Designing an antibody Fv against L-dopachrome isomerase

How does an antibody grip a surface where opposite charges sit side by side, next to exposed hydrophobic groups? That is the problem posed by this site on L-dopachrome isomerase from Hexamitinae. Every structure and every effect on binding here is a computer prediction, not a measurement.

The target sequence: MPCAIIHSNVNIDQAKSDQLTSEISRVIAKCADKPEAYVMVGYQHVVSLAFGGSNQPAAFVELSSIGALDPDKNKTMSQQISQKFAELLSIDGSRVYVTFTEVKPSNWGFNGTTF

The starting Fv: VH: EVQLQESGPSLVKPSQTLSLTCSVTGDSVTSDFWSWIRKFPGNKLEYMGYIFEAGSTEYHPSLKSRISITRDTSKNQYYLQLNSVTTEDTATYYCASFTSGVWGAGTTVTVSS VL: DIVLTQSPATLSVTPGDSVSLSCRASQSVSESLHWYQQKSHESPRLLIKYADDLMSGIPSRFSGSGSGTDFTLSINSVETEDFGMYFCQQAKGYILTFGGGTKLEIK

The two are predicted to dock like this:
């Protein structure tokens, strides 16, 4: 049950956003080893995003999951997610943060109940 | 190493409830998705459903009205109940780990009067 | 439900032949397609995850390819222990489904 919300100062149109969220959804589903039907990915444009004192292109990804987070998986997801930002949005990986937060199943609502 | 073993009756009469147990060793029943899968005569496989880490379930729509998957965390077991069986429910039943892809040996259940 | 169609239904070969087994999905499953082998009187054995990721302990003569709707399992130089049933399985949807299987048998 992964969910990733992307925050970036790069303003992109609907088509590019759909492509990016779709490709990141596939990366997350494979790395977390969960059916993609349970993966949520969103893109939120942030008018200003300073990193290292600069407003050059940057991104911050908040990734929450029920399990499937460990040092090796997190490293792989960070690498592949950063690669998608470089390929699709021309954002250097040195300007991409990804955080990984474990969530208890009982703290994750779905379809009127919890996991 | 995760290991799974099915247990239960090999013969069930039509209209009765089929009840199976999966005993899990080498992993916790609360740390993965745990599945029930069956293989019909003729080698057709059907994914029946699974139980999530917190105990909620997802069932195949064709079985939803008569299937129940439950667990006992203290015994590290999970269970299949299939109500109102017919001869079409004759199959080999497997329990399986979702993430490791490891299956039990399977148990053949015949539904016959 | 995502329907997986495997072809051929039966493939008869001599040990040493190289073969390809097909799995076609009714809609895109991206890379979320797995391959299982099942020999007589055994439980299914996971060979390949995510179209092309060979599982530990599986011989390198097995390989997988494909994305979206068309997937292939290849066996380079079939050995006598390779005969049996092969199933594809998709893991993209809420409801996981299997293909109908391909029987690999000795000619």
């Amino acid at each position: 049950m992964p969910c990733a919300i992307i925050h970036s100062n790069v303003n992109i149109d609907q088509a590019k956003s759909d492509q990016l969220t779709s490709e990141i959804s596939r990366v997350i589903a494979k790395c977390a080893d969960k059916p993609e039907a349970y993966v949520m990915v969103g893109y939120q444009h942030v008018v200003s995003l300073a990193f290292g004192g600069s407003n050059q292109p940057a991104a911050f990804v908040e990734l929450s999951s029920i399990g499937a987070l460990d040092p090796d998986k997190n490293k792989t997801m960070s690498q592949q997610i950063s690669q998608k930002f470089a390929e699709l949005l021309s954002i250097d990986g040195s300007r991409v943060y990804v955080t990984f937060t474990e969530v208890k199943p009982s703290n994750w609502g779905f379809n009127g109940t919890t996991f | 190493e995760v290991q799974l073993q099915e247990s239960g009756p090999s013969l069930v009469k039509p209209s009765q409830t089929l009840s199976l147990t999966c005993s899990v060793t080498g992993d916790s029943v609360t740390s993965d998705f745990w599945s029930w899968i069956r293989k019909f005569p003729g080698n057709k496989l059907e994914y029946m459903g699974y139980i999530f880490e917190a105990g909620s379930t997802e069932y195949h729509p064709s079985l939803k009205s008569r299937i129940s998957i439950t667990r006992d965390t203290s015994k590290n077991q999970y269970y299949l109940q299939l109500n109102s069986v017919t001869t079409e429910d004759t199959a080999t039943y497997y329990c399986a780990s979702f993430t490791s892809g490891v299956w039990g040996a399977g148990t053949t259940v015949t539904v016959s009067s | 439900d995502i329907v997986l169609t495997q072809s051929p239904a039966t493939l008869s070969v001599t040990p040493g032949d190289s073969v390809s087994l097909s799995c076609r999905a009714s809609q895109s499953v991206s890379e979320s397609l797995h391959w299982y082998q099942q020999k007589s009187h055994e439980s299914p054995r996971l060979l390949i995850k995510y179209a092309d990721d060979l599982m530990s302990g599986i011989p390198s003569r097995f390989s997988g390819s494909g994305s979206g709707t068309d997937f292939t399992l290849s066996i380079n130089s079939v050995e006598t222990e390779d005969f049996g049933m092969y199933f594809c399985q998709q893991a993209k949807g809420y409801i996981l489904t299997f293909g109908g299987g391909t029987k690999l048998e000795i000619k």

Numbering runs sequentially along each chain. At the start, the light chain mainly faces target R26, K30, D33 and E36, while the heavy chain covers target M1, P35, Y38 and F115. Each mutant is built on the running best and compared with it.

We begin with heavy-chain Y50V + light-chain K49Y. The tyrosine grazes target P35 and Y38, and the lysine forms a salt bridge with target D33. Once these mutations are introduced, the predicted interaction weakens sharply. No reliable pose emerges. Losing the charge opposite D33 could be responsible, as could shrinking the tyrosine.

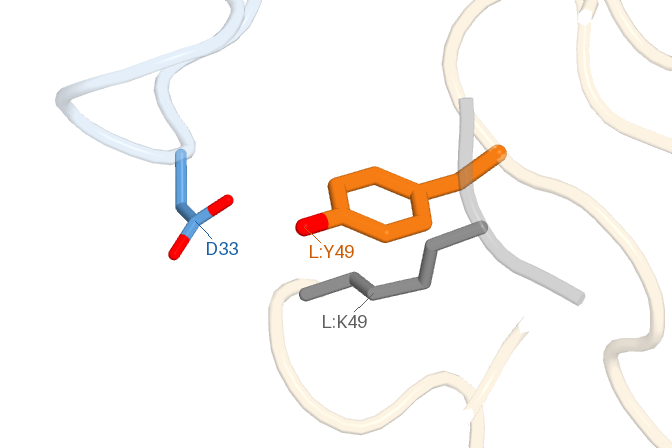
Light-chain K49Y beside target D33, with the old side chain gray, the new one orange and target residues blue. Dashes in these pictures mark polar contacts in a single prediction; the text follows the consensus of the predictions, so the two can differ.

Next comes heavy-chain S56T + light-chain Y94G. The serine rests on target F115, while the tyrosine packs against target A37, Y38 and F110 and hydrogen-bonds to the A37 backbone. What the pair produces is essentially unaltered predicted binding, so we keep the starting design. Threonine still meets F115, but glycine only brushes A37. The tyrosine seems dispensable, perhaps because heavy-chain F33 now reaches Y38.

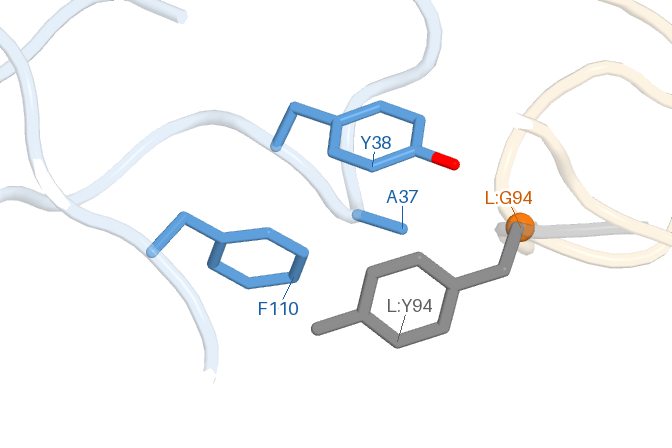
Light-chain Y94G with target A37, Y38 and F110.

In light-chain Y50K + L96F, the tyrosine lies against target K30 and hydrogen-bonds to target D33, and the leucine skims target P35. Set against the running best, this mutant is computed to be far worse, with no dependable pose. A lysine beside K30 may be repelled, or phenylalanine may crowd P35.

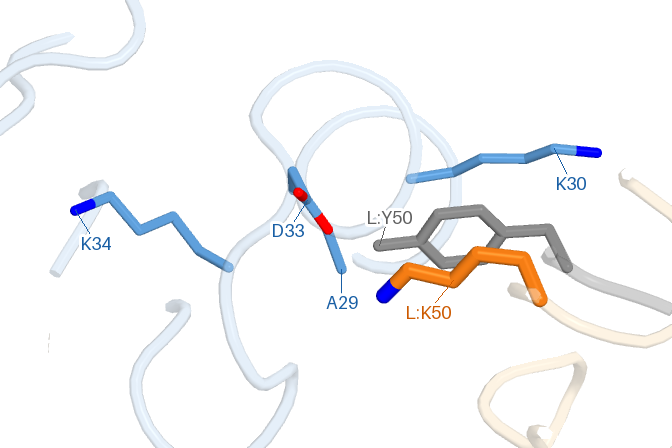
Light-chain Y50K with target A29, K30, D33 and K34.

Now take heavy-chain F33W + light-chain Y94A. The phenylalanine packs only on target M1, and the tyrosine covers target A37, Y38 and F110. Relative to the running best, this is a better predicted binder, and we carry both mutations forward. Tryptophan spans target M1, K34, P35 and Y38, and alanine keeps contact with Y38, although heavy-chain E53 loses its salt bridge to K34. The broader ring is a plausible source of the gain, but it is not tested alone.

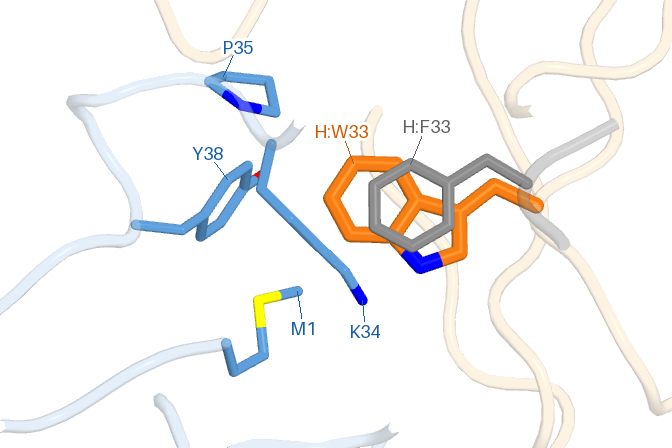
Heavy-chain F33W with target M1, K34, P35 and Y38.

Heavy-chain Y50L + A54W comes with light-chain K49H. The tyrosine grazes target Y38, the alanine meets target P105 and makes a backbone hydrogen bond with target F115, and the lysine pairs with target D33. The predicted effect is strongly unfavorable. Tryptophan reaches target M1, I66, P105 and F115, but leucine and histidine find no steady partner, and heavy-chain S56 loses its hydrogen bonds to the target backbone. Extra hydrophobic contact apparently cannot repay the polar losses.

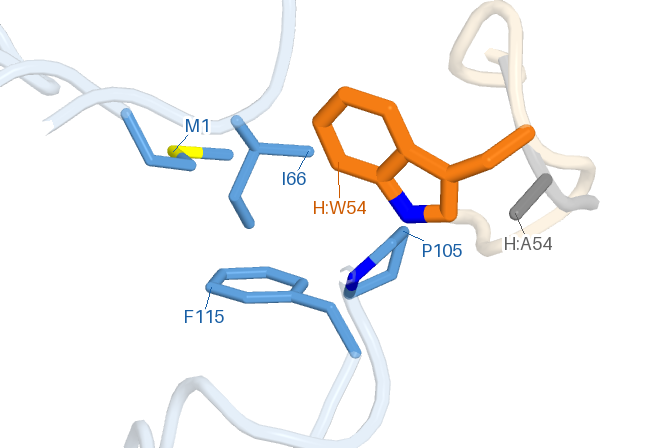
Heavy-chain A54W with target M1, I66, P105 and F115, the old binder overlaid on the new pose.

Heavy-chain W33Y + A54I changes the ring spanning target M1, K34, P35 and Y38, and the alanine beside target P105. The modelled complex is greatly destabilized. Tyrosine keeps only K34 and P35. Isoleucine packs on target I66, P105 and F115, while heavy-chain F52 loses F115. Reduced coverage at 33 and crowding at 54 are both plausible causes.

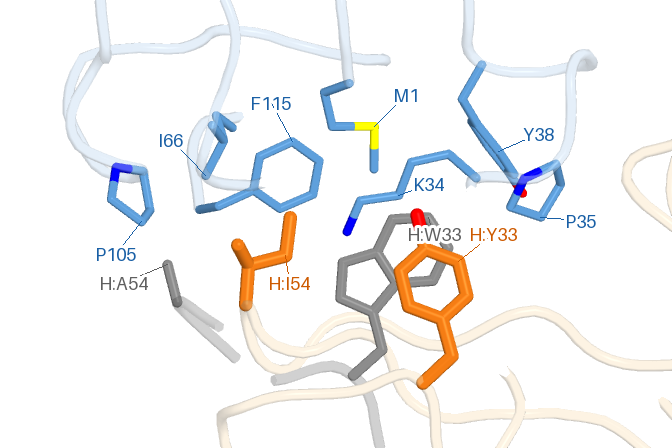
Heavy-chain W33Y + A54I with target M1, K34, P35, Y38, I66, P105 and F115.

Consider heavy-chain F52A + S56G with light-chain S30T. The phenylalanine packs on target M1, Y38 and F115, S56 hydrogen-bonds to the backbone of target T114 and F115, and S30 touches target R26. With these in place, the predicted interaction becomes much weaker, and no pose is trustworthy. Stripping two side chains from around F115 probably leaves too little to hold that patch.

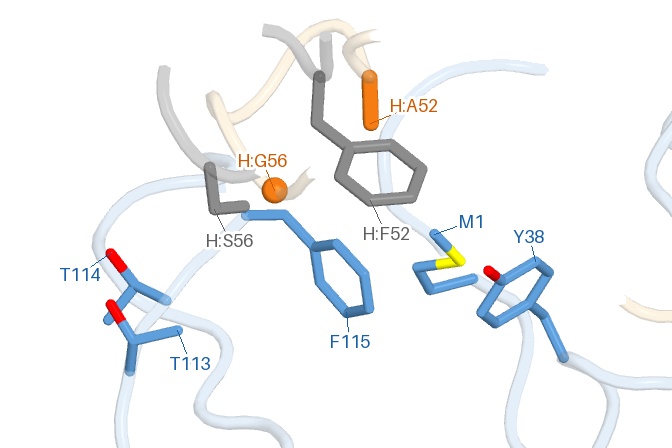
Heavy-chain F52A + S56G with target M1, Y38, T113, T114 and F115, the mutant overlaid on the earlier design's pose.

Light-chain S30N + D53E alters the serine against target R26 and an aspartate that now only just reaches target K30. What this produces is tighter predicted binding, and it becomes the running best. Asparagine keeps R26 and adds a hydrogen bond to target E36, while glutamate forms a salt bridge with K30. Slightly longer side chains seem to reach these charges better, even as the heavy chain gives up some contacts around target P105, T114 and F115.

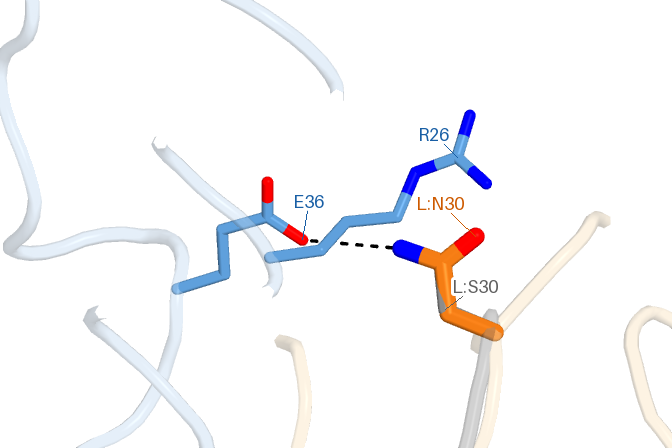
Light-chain S30N with target R26 and E36.

Then we have heavy-chain F52M + A54G with light-chain S32H. The phenylalanine covers target M1, Y38 and F115, the alanine touches target P105, and the serine has no steady partner. This mutant is computed to beat the running best, so all three mutations stay. Methionine holds M1 and F115, glycine only skims P105 and F115, and histidine hydrogen-bonds to target E36. That new bond may contribute, as may a roomier fit near F115, but we cannot separate them.

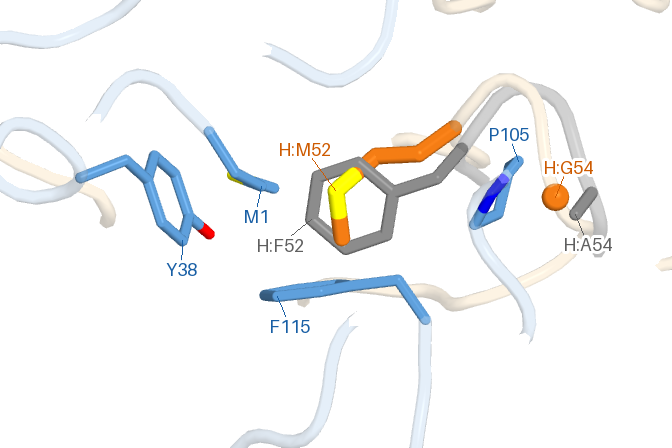
Heavy-chain F52M + A54G with target M1, Y38, P105 and F115.

In heavy-chain Y50H + light-chain E53K, the tyrosine by now hydrogen-bonds to target Y38, and the glutamate pairs with target K30. The mutations make a poorer predicted binder. Histidine scarcely reaches Y38, and lysine has no lasting contact. Shortening one side chain and reversing the other's charge probably each cost a polar partner.

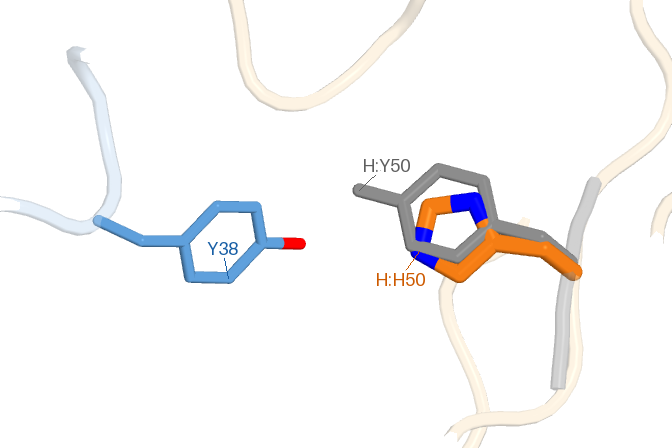
Heavy-chain Y50H with target Y38.

Light-chain N30R + A94K replaces the asparagine between target R26 and E36 and the alanine on target Y38. The prediction shows no real effect, and the running best stands. Arginine forms a salt bridge with E36 and hydrogen-bonds to target S22, but sits near the like charge of R26, so attraction and repulsion may cancel. Lysine packs on target A37 and Y38.

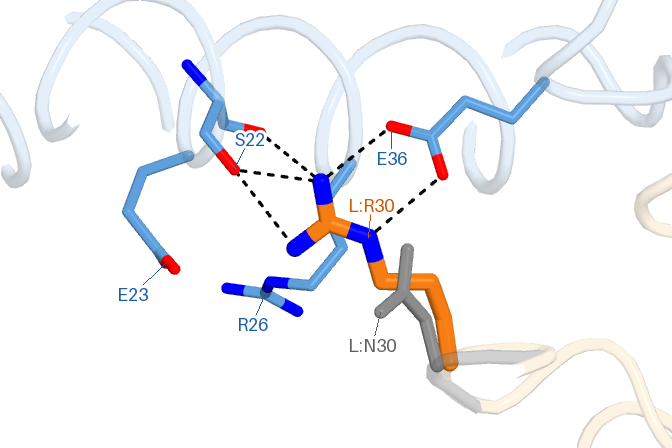
Light-chain N30R with target S22, E23, R26 and E36.

With heavy-chain G54P + light-chain E31Q, we change the glycine skimming target P105 and F115 and a glutamate salt-bridged to target R26. The modelled complex is destabilized. Proline packs on P105 and F115, but heavy-chain S56 loses F115, and glutamine has no steady contact. The missing charge or a stiffer loop could explain it.

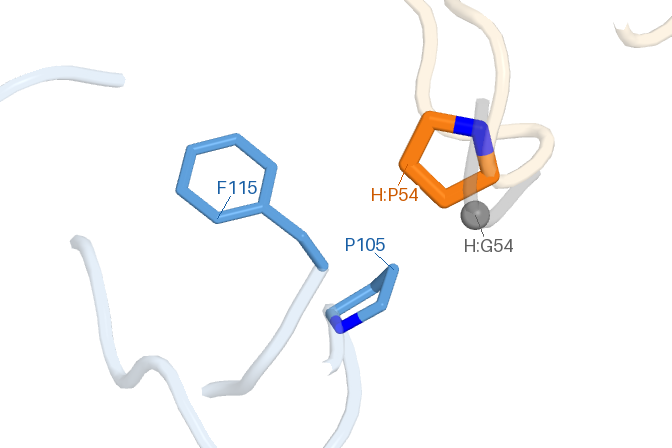
Heavy-chain G54P with target P105 and F115.

Heavy-chain W33R is paired with light-chain A91W + K92I. The tryptophan spans target M1, K34, P35 and Y38, the alanine grazes target P35 and E36, and the lysine packs on E36 while making backbone hydrogen bonds with target E36 and A37. Once these are introduced, the predicted interaction weakens greatly. Arginine keeps P35 but brings positive charge near K34, a likely penalty. The new tryptophan meets P35 as heavy-chain F98 loses it, and isoleucine retains only the backbone bonds.

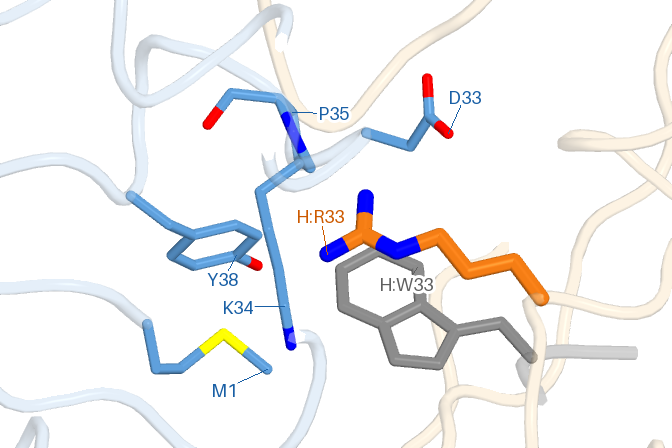
Heavy-chain W33R with target M1, D33, K34, P35 and Y38.

Next is heavy-chain T99Y with light-chain A94L + L96W. The threonine rests on target D33, the alanine on target Y38, and the leucine brushes target P35. What results is far weaker predicted binding. Tyrosine adds a hydrogen bond to target K34, leucine covers target A37 and Y38, and tryptophan packs on P35. Yet heavy-chain W33 loses K34 and heavy-chain E58 loses its hydrogen bond to Y38, suggesting that the added bulk disturbs the existing fit.

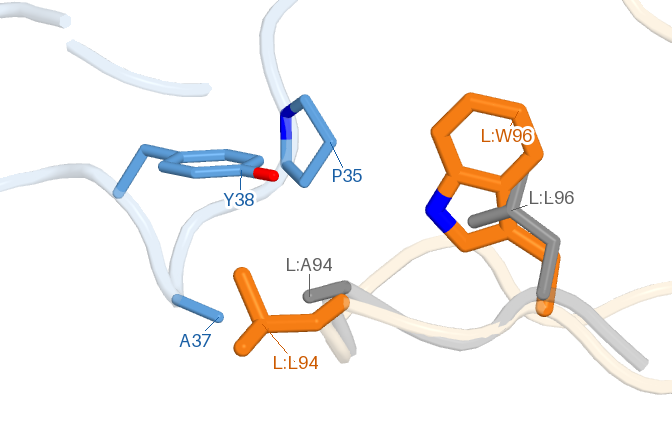
Light-chain A94L + L96W with target P35, A37 and Y38.

In heavy-chain Y50F + G54D with light-chain L96N, the tyrosine hydrogen-bonds to target Y38, the glycine skims target P105 and F115, and the leucine grazes target P35. Against the running best, the mutant is computed to be far worse. Phenylalanine lacks the bonding hydroxyl, asparagine has no steady partner, and aspartate sits on P105 while heavy-chain M52 and S56 lose F115. A carboxylate probably suits this hydrophobic patch poorly.

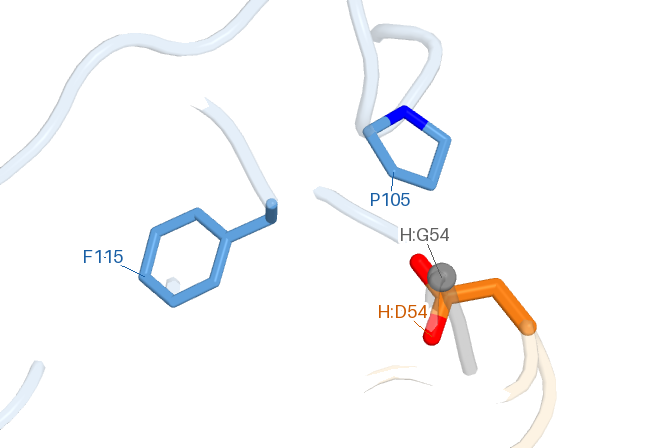
Heavy-chain G54D with target P105 and F115.

Take heavy-chain W33Q + F98R with light-chain N30Q. The tryptophan covers target M1, K34, P35 and Y38, the phenylalanine packs on P35, and the asparagine links target R26 and E36. This makes a much poorer predicted binder. Glutamine at 33 makes only glancing contact, arginine keeps P35 and bonds to the target D33 backbone, and glutamine at 30 loses E36. Removing both rings from around P35 is a likely cause.

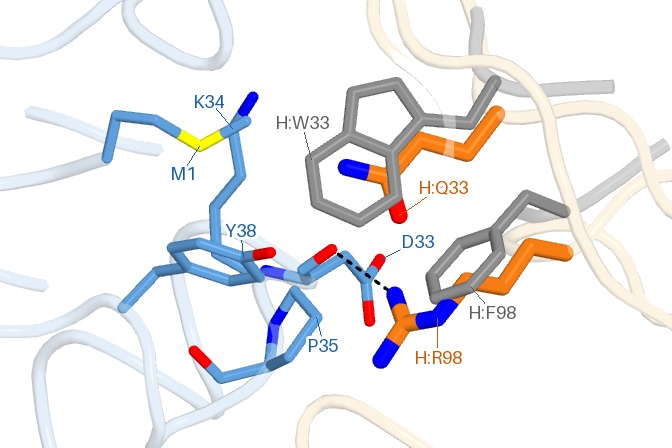
Heavy-chain W33Q + F98R with target M1, D33, K34, P35 and Y38.

Light-chain Y50E + A94Y changes the tyrosine on target K30 and D33 and the alanine on target Y38. The predicted effect is about neutral, so neither is kept. Glutamate holds K30 but loses D33. The restored tyrosine regains target A37, including the backbone bond, and target F110, while heavy-chain E58 loses its bond to Y38. Gains and losses may balance.

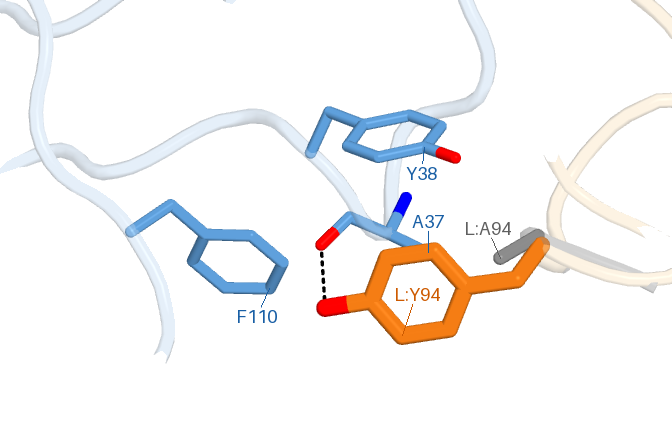
Light-chain A94Y with target A37, Y38 and F110.

In light-chain N30E + A91M + L96W, the asparagine links target R26 and E36, the alanine grazes target P35 and E36, and the leucine grazes P35. The modelled complex is strongly destabilized. Glutamate forms a salt bridge with R26 but sits near the like charge of E36. Methionine adds little, and tryptophan presses on P35, with heavy-chain E58 again losing its bond to target Y38. Repulsion and crowding may both contribute.

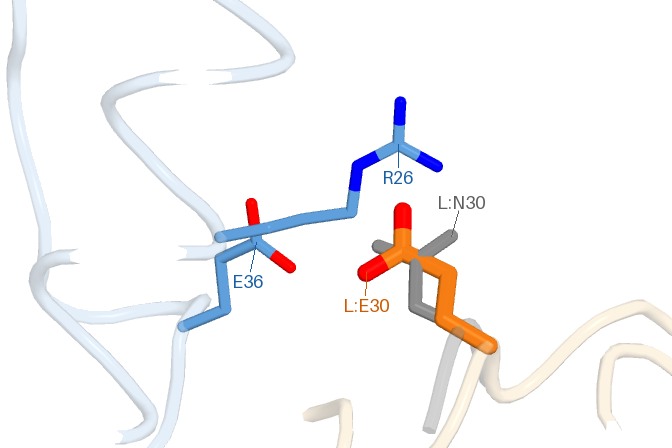
Light-chain N30E with target R26 and E36.

The overall best therefore carries heavy-chain F33W + F52M + A54G and light-chain S30N + S32H + D53E + Y94A. It is predicted to bind far better than the start, with a confidently modelled interface.

Its sequence: VH: EVQLQESGPSLVKPSQTLSLTCSVTGDSVTSDWWSWIRKFPGNKLEYMGYIMEGGSTEYHPSLKSRISITRDTSKNQYYLQLNSVTTEDTATYYCASFTSGVWGAGTTVTVSS VL: DIVLTQSPATLSVTPGDSVSLSCRASQSVNEHLHWYQQKSHESPRLLIKYADELMSGIPSRFSGSGSGTDFTLSINSVETEDFGMYFCQQAKGAILTFGGGTKLEIK

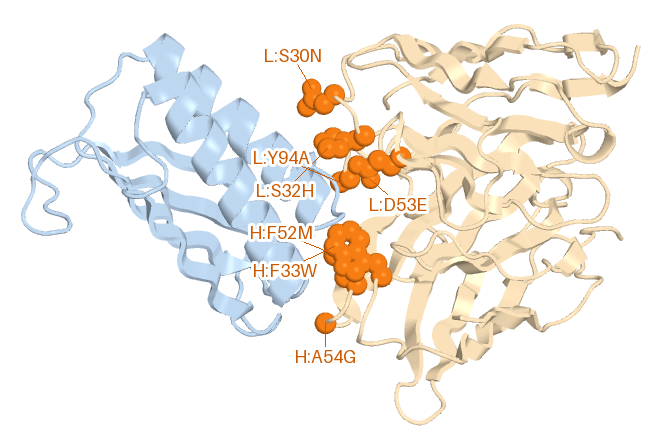
The whole final complex, with the target pale blue, the binder pale orange and side chains that differ from the start as orange spheres.

So what does this target want? The mutations always come in groups, so these preferences are inferences. On the heavy chain, the predictions favor tryptophan at 33 across target M1, K34, P35 and Y38, with phenylalanine at 98 also on P35. They favor tyrosine at 50 and glutamate at 58 to hydrogen-bond with target Y38, and glutamate at 53 opposite target K34. Near target F115, they prefer a substantial hydrophobic side chain at 52 and glycine or alanine at 54.

On the light chain, the predictions favor matched charges, with glutamate at 31 for target R26, glutamate at 53 for target K30, and lysine at 49 for target D33. Around target E36, they favor asparagine at 30 and histidine at 32, with the backbone of 92 bonding to target E36 and A37. Position 94 tolerates side chains of very different sizes.

What the predictions discourage is bulk or charge at heavy-chain 54, replacing heavy-chain W33 or Y50 or light-chain L96, and adding a charge that gains one partner only to face a like charge next door.